# Side-chain replacements in a nanobody against a TfoX N-terminal domain protein

The target was a TfoX N-terminal domain-containing protein from Alphaproteobacteria. The site was a largely helical surface where many acidic side chains lay alongside a tryptophan and other nonpolar residues.

Target sequence: MAVSPEQIEWAKEVFADVPGVTTKKMFGGLSLYSEGTIFAIIGPDEELLLKARDDLAEELQAEGCTQWVYDGHKDKKPTAMPYWTLPDSAMDDPEEAARWARKSLDQNG

Starting nanobody sequence: QLQLVESGGGLVQPGGSLRLSCEASGFTFRFSSMAWYRQAPGKQRELVAFIYPSGNPGYADSVKGRFTISRDNAKNTVYLQMNSLRPEDTAIYYCAKRLLRRSDGGYDYWGKGTPVTVSS

In silico complex, binder last:
Amino acid sequence: MAVSPEQIEWAKEVFADVPGVTTKKMFGGLSLYSEGTIFAIIGPDEELLLKARDDLAEELQAEGCTQWVYDGHKDKKPTAMPYWTLPDSAMDDPEEAARWARKSLDQNG
Amino acid sequence: QLQLVESGGGLVQPGGSLRLSCEASGFTFRFSSMAWYRQAPGKQRELVAFIYPSGNPGYADSVKGRFTISRDNAKNTVYLQMNSLRPEDTAIYYCAKRLLRRSDGGYDYWGKGTPVTVSS
């Protein structure tokens, strides 16, 4: 499913306090970059997901966030992707969302 | 244009129930946090309940256990079920959409309100 202009604008609003946000289409979704470094995606289920591993992923899990698990339609094992939902409070608070994005950017930079 | 239209208010006896509705338009409802506020005469407007796009709710202490906020994304509608109403719940109730603002300018957009009177 193609990402709509409304979804793109929504994602930019959530991350309004992140500097230099750019987007790139991908299969069934959207990648978000800050000054050339990826930190988030819109996945195939239209969820906004933060790129996170290790300690950051543990922080998100402790906040009740959900990891994207790709489960192909074959007998393959599901794959835990390094992408997590944000806490509900961050979706309404650009400063909070930017703090999560900064943590992701620091991991990926 | 962004619009929030509240309905369902009225006169009710103490201990009674009312269900408020708020129909929303002019924005992508399913991505938005929604809230109910109220303002009694001579008092400041106060947050009553809010609901995230996920459906997770929050409540002011004064209404916990009596009020339930819910949403129907297919109808672009948020509800407030008010049970065990008390005279101190008398107020104009406003539906609100959360605006993404920093601490220096944070505020919600809200409608014209629907009056609720709890009296014998």

All structures and outcomes were computed rather than measured, with each variant ranked by how a structure predictor rated its interface. Numbering runs sequentially along each chain and follows no antibody scheme.

The starting nanobody used all three binding loops. In CDR1, Arg30 formed a salt bridge with target Glu46, Phe31 lay against Gln7 and Trp10, and Ser33 hydrogen-bonded to Asp92. In CDR2, Tyr52 rested on target Asp88 and Ser89, while Ser54 and Asn56 hydrogen-bonded to Asp88. In CDR3, Leu100 touched target Glu13, Asp92 and Pro94, and Arg102 paired with Asp17. Each round altered the best design so far, called the template.

## Round 1: Tyr52Asn and Asn56Arg

The CDR2 replacements Tyr52Asn and Asn56Arg ranked far worse than the starting design, which remained the template. They removed the ring covering target Asp88 and Ser89 and the amide bonded to Asp88. Arginine could in principle pair with that aspartate, but the variant could not be placed reliably on the target, and this round did not separate the two effects.

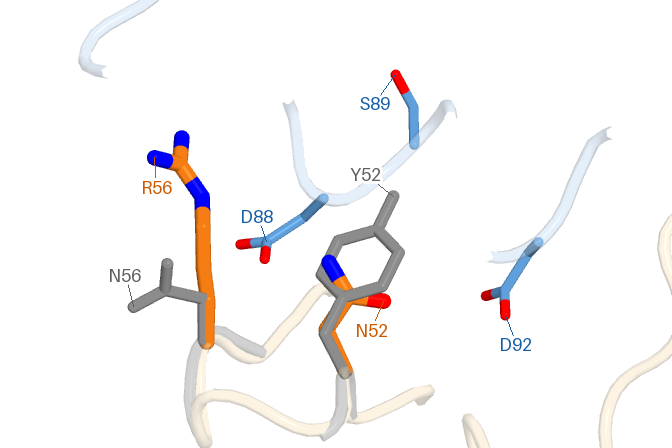
Tyr52Asn and Asn56Arg are laid onto the earlier pose, with old side chains in gray, new ones in orange, and target Asp88, Ser89 and Asp92 in blue. Each close-up shows one of several predicted models, with close polar atoms joined by dashes; only those that persist from model to model count as bonds in the text.

## Round 2: Thr28Leu and Ser32Tyr

With Thr28Leu and Ser32Tyr in CDR1, the design ranked far better and became the template. Thr28 had only grazed target Glu6, and Ser32 had lacked a steady partner. Leu28 now lay along target Glu6 and Gln7, while Tyr32 leaned on Trp10 and hydrogen-bonded to Glu13.

The larger side chains probably filled space that the short ones had left open. Tyrosine suits such a mixed surface, offering a ring to tryptophan and a hydroxyl to glutamate, although the gain here belonged to the pair.

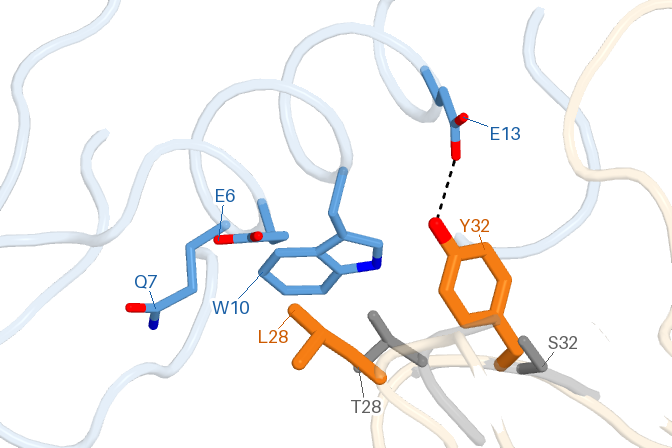
Thr28Leu and Ser32Tyr appear with target Glu6, Gln7, Trp10 and Glu13.

## Round 3: Gly105Leu

Gly105Leu, in CDR3, ranked about the same as the template and was not kept. Neither glycine nor leucine made lasting contact with the target, so the added nonpolar surface apparently went unused.

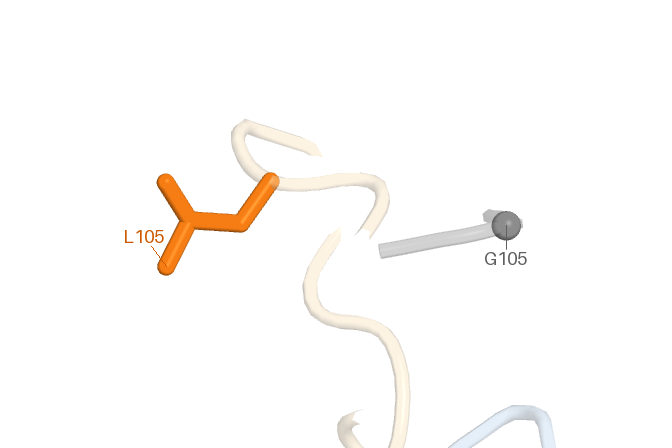
Gly105Leu is shown with the old binder laid onto the new pose and no target residue near enough to draw.

## Round 4: Leu99Ser

The CDR3 replacement Leu99Ser ranked better and was carried forward. Position 99 had no steady target contact before or after, but nearby residues gained some. Binder Arg98 settled against target Asp92 and hydrogen-bonded to its backbone, and binder Arg101 formed a salt bridge with target Glu13. The smaller residue may have let the loop rearrange to present these arginines to the acidic surface.

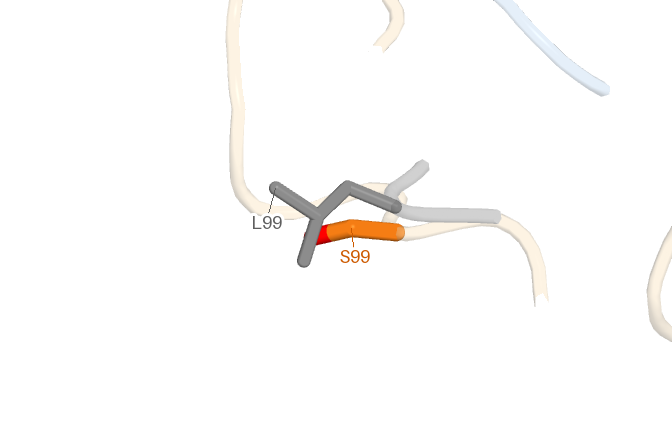
Leu99Ser is shown with no target residue close enough to draw.

## Round 5: Tyr32Asn

Tyr32Asn, in CDR1, ranked worse, so the tyrosine stayed. Asparagine kept neither the contact with target Trp10 nor the hydrogen bond to Glu13, presumably because it was too short. A new salt bridge between binder Arg98 and target Asp92 did not make up the difference. This single replacement supported a contribution from Tyr32 in its own right.

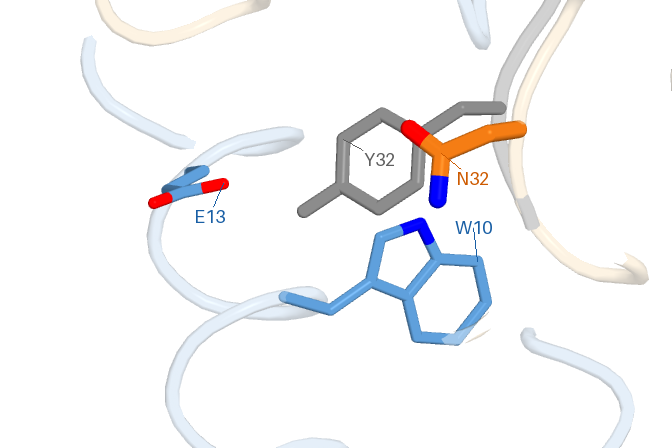
Tyr32Asn is drawn beside target Trp10 and Glu13.

## Round 6: Ser103Asp and Gly105Leu

Together, Ser103Asp and Gly105Leu in CDR3 ranked better, and both entered the template. Neither residue at position 103 held a target contact, but Leu105 now met target Pro94, a natural nonpolar partner. Binder Arg102 regained its salt bridge to target Asp17, which had lapsed since the start, while binder Arg101 lost its bridge to target Glu13.

Gly105Leu alone had made no difference in round 3. Asp103, the intervening Ser99, or both may have shaped the loop so that the leucine could reach.

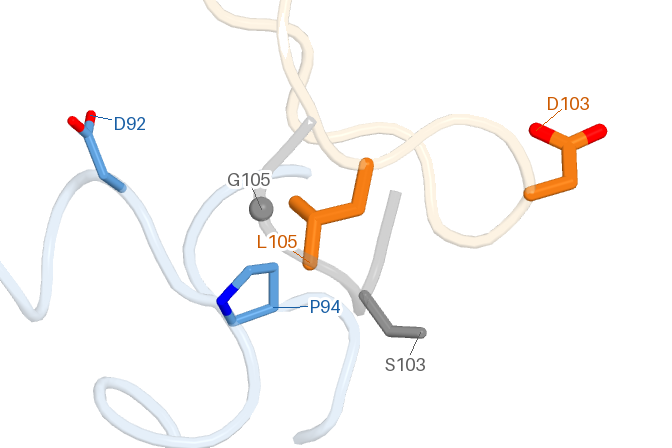
Ser103Asp and Gly105Leu appear near target Asp92 and Pro94, with the old binder laid onto the new pose.

## Round 7: Gly58Asn

The variant carrying Gly58Asn in CDR2 ranked worse and was set aside. Neither residue engaged the target steadily, yet binder Leu105 lost its contact with target Pro94. The local contacts did not explain this effect on another loop.

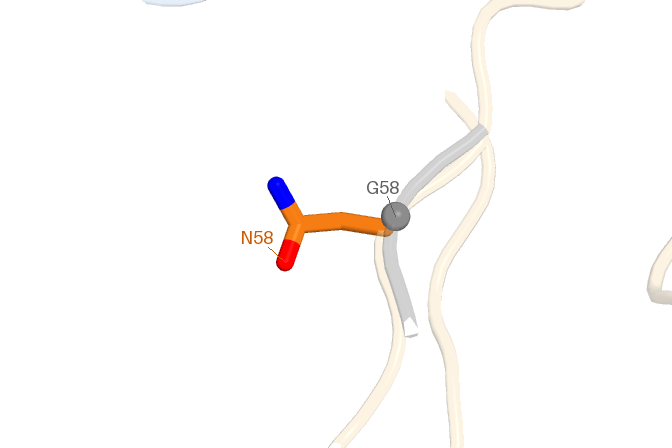
Gly58Asn appears with no target residue within drawing distance.

## Round 8: Phe31His and Leu100Asp

Combining Phe31His in CDR1 with Leu100Asp in CDR3 gave a design that ranked far worse, leaving the template unchanged. Phe31 had touched target Gln7, Trp10 and Glu46, with a backbone hydrogen bond to Trp10, whereas His31 merely rested on Trp10. Leu100 had fitted against target Glu13, Val14 and Asp92, but Asp100 brought a negative charge close to Glu13.

Binder Arg30 and Leu105 also lost their packing against target Glu46 and Pro94, respectively. Charge repulsion and reduced nonpolar contact could both have contributed.

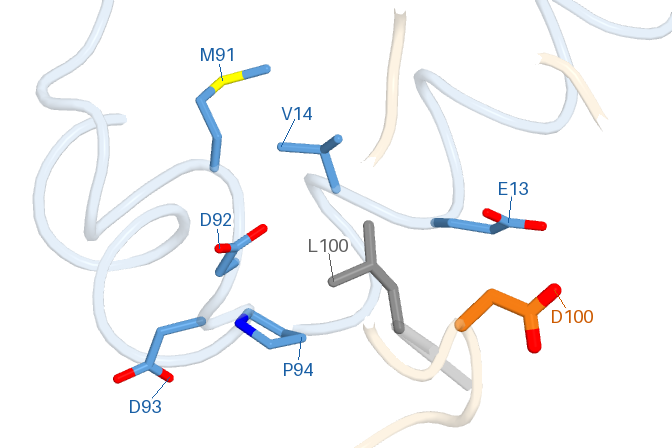
Leu100Asp is shown among target Glu13, Val14, Asp92 and Pro94.

## Round 9: Phe31Trp and Ser54Tyr

Phe31Trp in CDR1 and Ser54Tyr in CDR2 ranked worse as a pair and were not retained. Trp31 still touched target Trp10 and Glu46 and reached Glu47 and Met91, but gave up Gln7 and the backbone bond to Trp10. Tyr54 lay against target Thr85 and Asp88, hydrogen-bonded to Glu47, and used its backbone to bond to Asp88, the serine's former partner.

Elsewhere, binder Leu28 reached target Trp10 and binder Pro53 reached Met91. Binder Arg30 traded its hold on target Glu46 for a bond to the Asp45 backbone, and binder Arg98 lost its bond to the Asp92 backbone. The bulkier rings seem to have made new contacts at the expense of more useful ones.

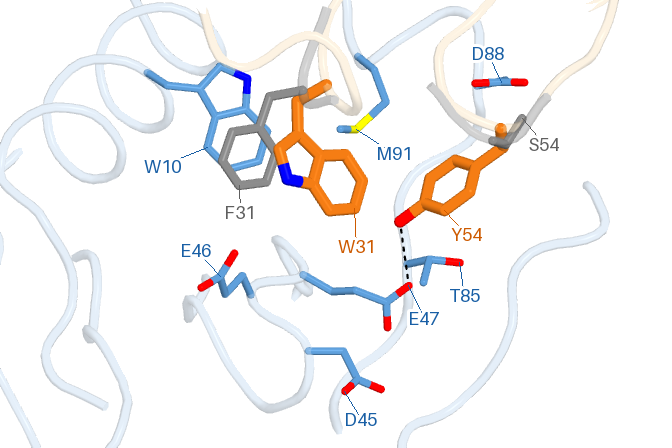
Phe31Trp and Ser54Tyr are drawn with target residues including Trp10, Glu46, Glu47, Asp88 and Met91.

## Round 10: Ser33Ile and Leu100Glu

With Ser33Ile in CDR1 and Leu100Glu in CDR3, the nanobody ranked far worse, and the template stood. No dependable pose emerged, so any explanation rested on the old contacts. Isoleucine lacks the hydroxyl that serine could offer target Asp92, and glutamate would put a negative charge where leucine had touched target Glu13, Val14 and Asp92. Either might have been costly.

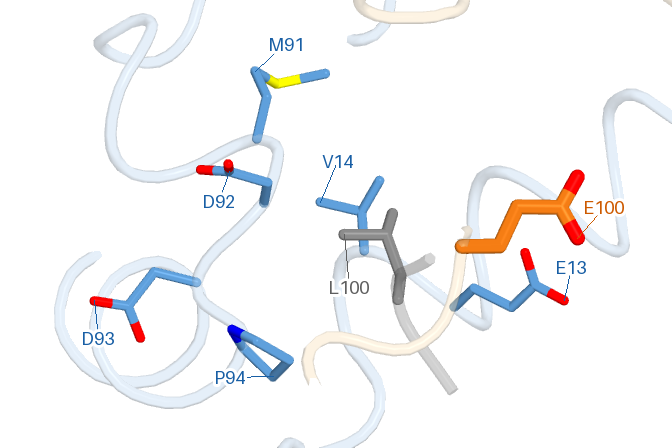
Leu100Glu appears with target Glu13, Val14, Asp92 and their neighbors.

## Round 11: Tyr52Gln and Ser54Lys

The CDR2 pair Tyr52Gln and Ser54Lys ranked far worse and was dropped. Tyr52 had covered target Asp88, Ser89 and Asp92, which glutamine only brushed. Lys54 made glancing contact with target Asp88 in place of serine's hydrogen bond, and binder Arg30 no longer lay against target Glu46. A complementary charge apparently could not substitute for a close fit.

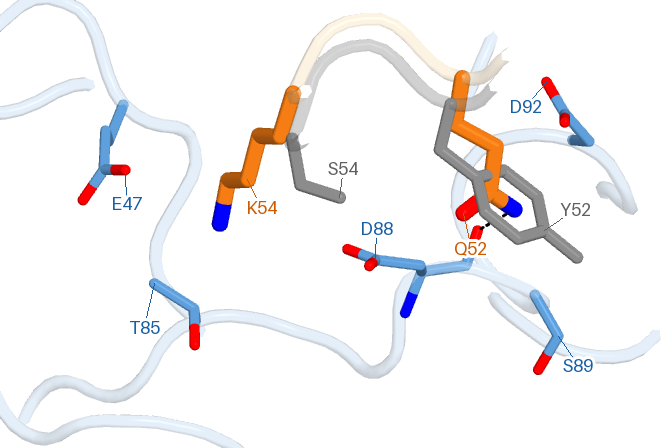
Tyr52Gln and Ser54Lys are shown with target Glu47, Thr85, Asp88, Ser89 and Asp92.

## Round 12: Leu28His and Ser33His

Leu28His and Ser33His, both in CDR1, ranked far worse, and neither was kept. Leu28 had lain along target Glu6 and Gln7, and Ser33 had bonded to Asp92. The new complex was too uncertain for contacts to be assigned. Histidine may have been too polar at the first position or too large at the second.

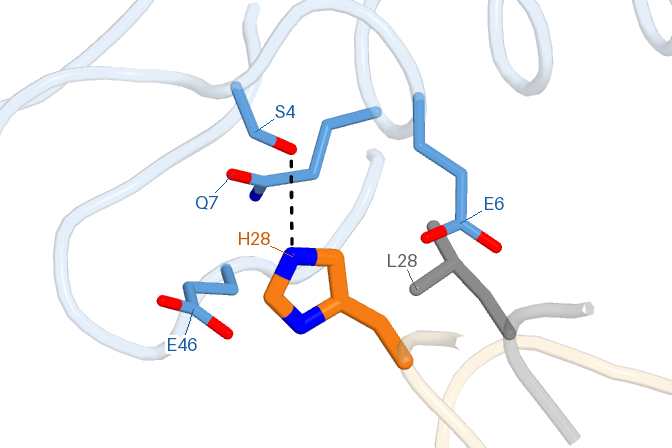
Leu28His is drawn near target Ser4, Glu6, Gln7 and Glu46.

## Round 13: Tyr32Ser and Leu100Tyr

A design with Tyr32Ser in CDR1 and Leu100Tyr in CDR3 ranked far worse and did not displace the template. Ser32 lost the tyrosine's contacts with target Trp10 and Glu13. Tyr100 touched both of those residues but left the leucine's partners Val14 and Asp92.

Binder Leu28 also parted from target Gln7, and the hydrogen bonds from binder Phe31 and Arg98 disappeared. Round 5 suggested that losing Tyr32 explained some of the decline, leaving the share of Tyr100 uncertain.

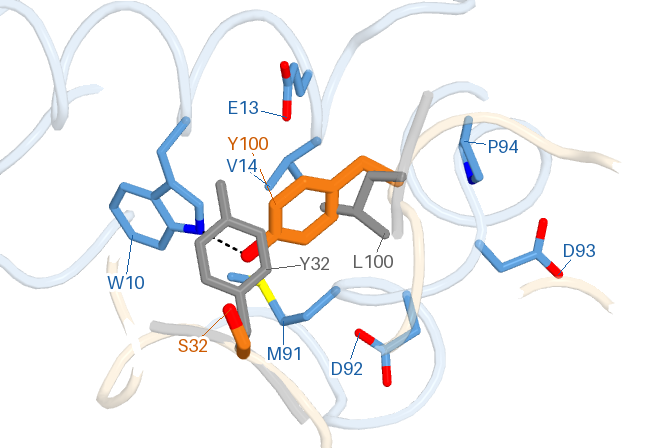
Tyr32Ser and Leu100Tyr appear with target residues including Trp10, Glu13, Val14 and Asp92.

## Round 14: Tyr52Asn

On its own, Tyr52Asn in CDR2 ranked far worse, and the template kept its tyrosine. Without the ring that had spanned target Asp88, Ser89 and Asp92, the prediction found no convincing placement. The result isolated the importance of Tyr52, probably as a broad packing surface, and suggested that its loss could have accounted for much of rounds 1 and 11.

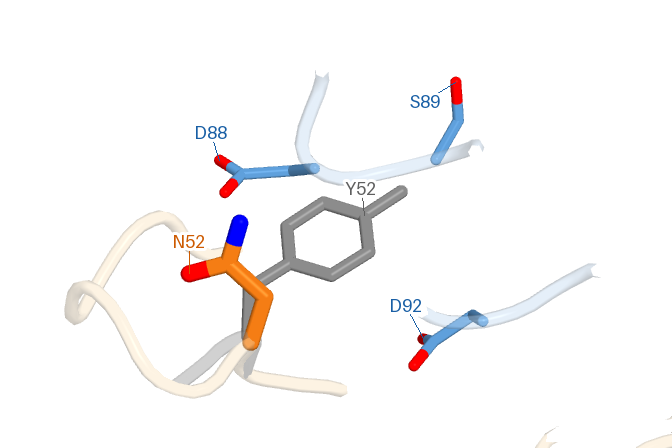
Tyr52Asn is laid onto the earlier pose beside target Asp88, Ser89 and Asp92.

## Round 15: Arg98Lys and Leu100Asp

The CDR3 replacements Arg98Lys and Leu100Asp ranked far worse and were discarded. Lys98 still touched target Asp92 but lacked arginine's hydrogen bond to its backbone. Asp100 lost the leucine's contact with target Val14 and lay against Asp92 and Pro94, with its charge near both Glu13 and Asp92. Binder Leu105 also left target Pro94. Repulsion was again a likely factor, though Leu100Asp had not been tested alone.

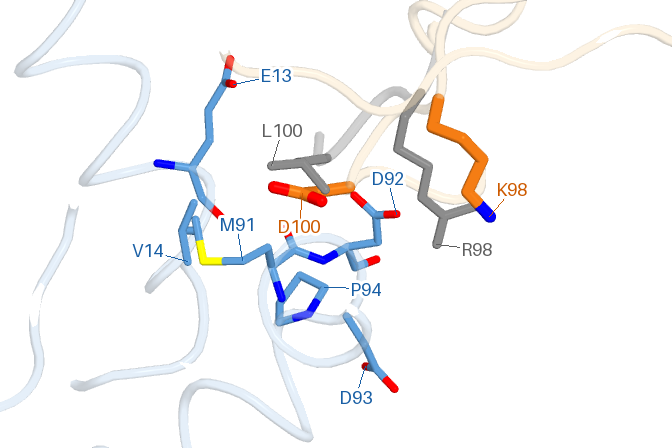
Arg98Lys and Leu100Asp are shown near target Glu13, Val14, Asp92 and Pro94.

## Round 16: Ser54His and Leu100Lys

Ser54His in CDR2 with Leu100Lys in CDR3 ranked far worse, so the template was retained. His54 hydrogen-bonded to target Glu47 instead of Asp88. Lys100 kept the leucine's contacts with target Glu13 and Val14, added Trp10, and formed a salt bridge with Asp92.

Binder Arg102 also gained a salt bridge and close contact with target Glu95, but binder Arg98 lost its hold on Asp92 and binder Leu105 left Pro94. Lysine may have competed with Arg98 for the aspartate, although the change at position 54 could equally have mattered.

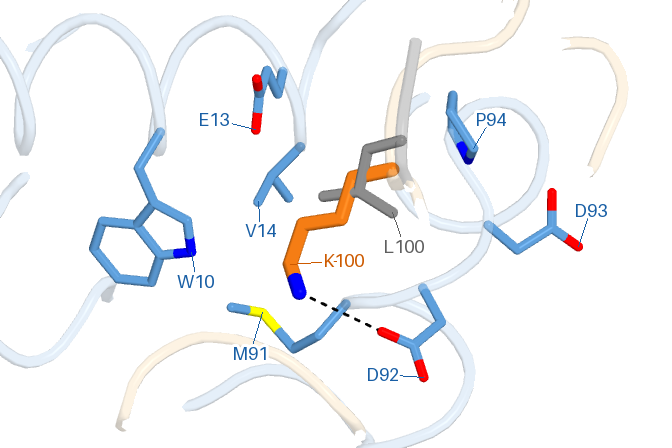
Leu100Lys is drawn among target Trp10, Glu13, Val14, Asp92 and Pro94.

## The resulting design

The best design was the template established in round 6. It carried Thr28Leu, Ser32Tyr, Leu99Ser, Ser103Asp and Gly105Leu, ranked far better than the start, and had a confidently predicted interface.

Final sequence: QLQLVESGGGLVQPGGSLRLSCEASGFLFRFYSMAWYRQAPGKQRELVAFIYPSGNPGYADSVKGRFTISRDNAKNTVYLQMNSLRPEDTAIYYCAKRSLRRDDLGYDYWGKGTPVTVSS

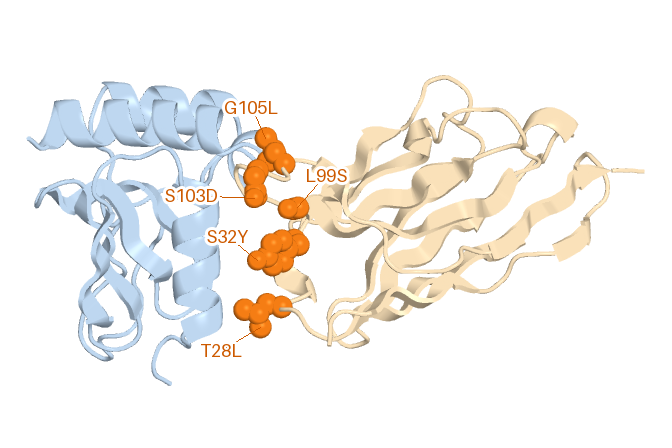
The final complex shows the target in pale blue and the nanobody in pale orange, with side chains that differ from the start as orange spheres.

## What this target wants from a binder

The predictions favored aromatic and aliphatic side chains fitted closely to this acidic surface. The clearest evidence supported binder Tyr52 over target Asp88, Ser89 and Asp92, and binder Tyr32 against target Trp10 and Glu13. Paired replacements also pointed to Phe31 beside target Trp10 and to leucines at binder positions 28, 100 and 105, facing target Gln7, Val14 and Pro94, respectively.

Around these, the favored design kept small hydrogen-bonding residues at binder positions 33, 54 and 56, and arginines at 30, 98 and 102 for target Glu46, Asp92 and Asp17. Away from direct contact, serine was preferred to leucine at 99, and glycine to asparagine at 58.

The predictions argued against shortening either tyrosine and, on the evidence of pairs only, against bulk at binder positions 33 and 54 or charge at 100, particularly an acid beside target Glu13 and Asp92. Extra contacts and salt bridges did not improve predicted binding in variants that also gave up the established packing.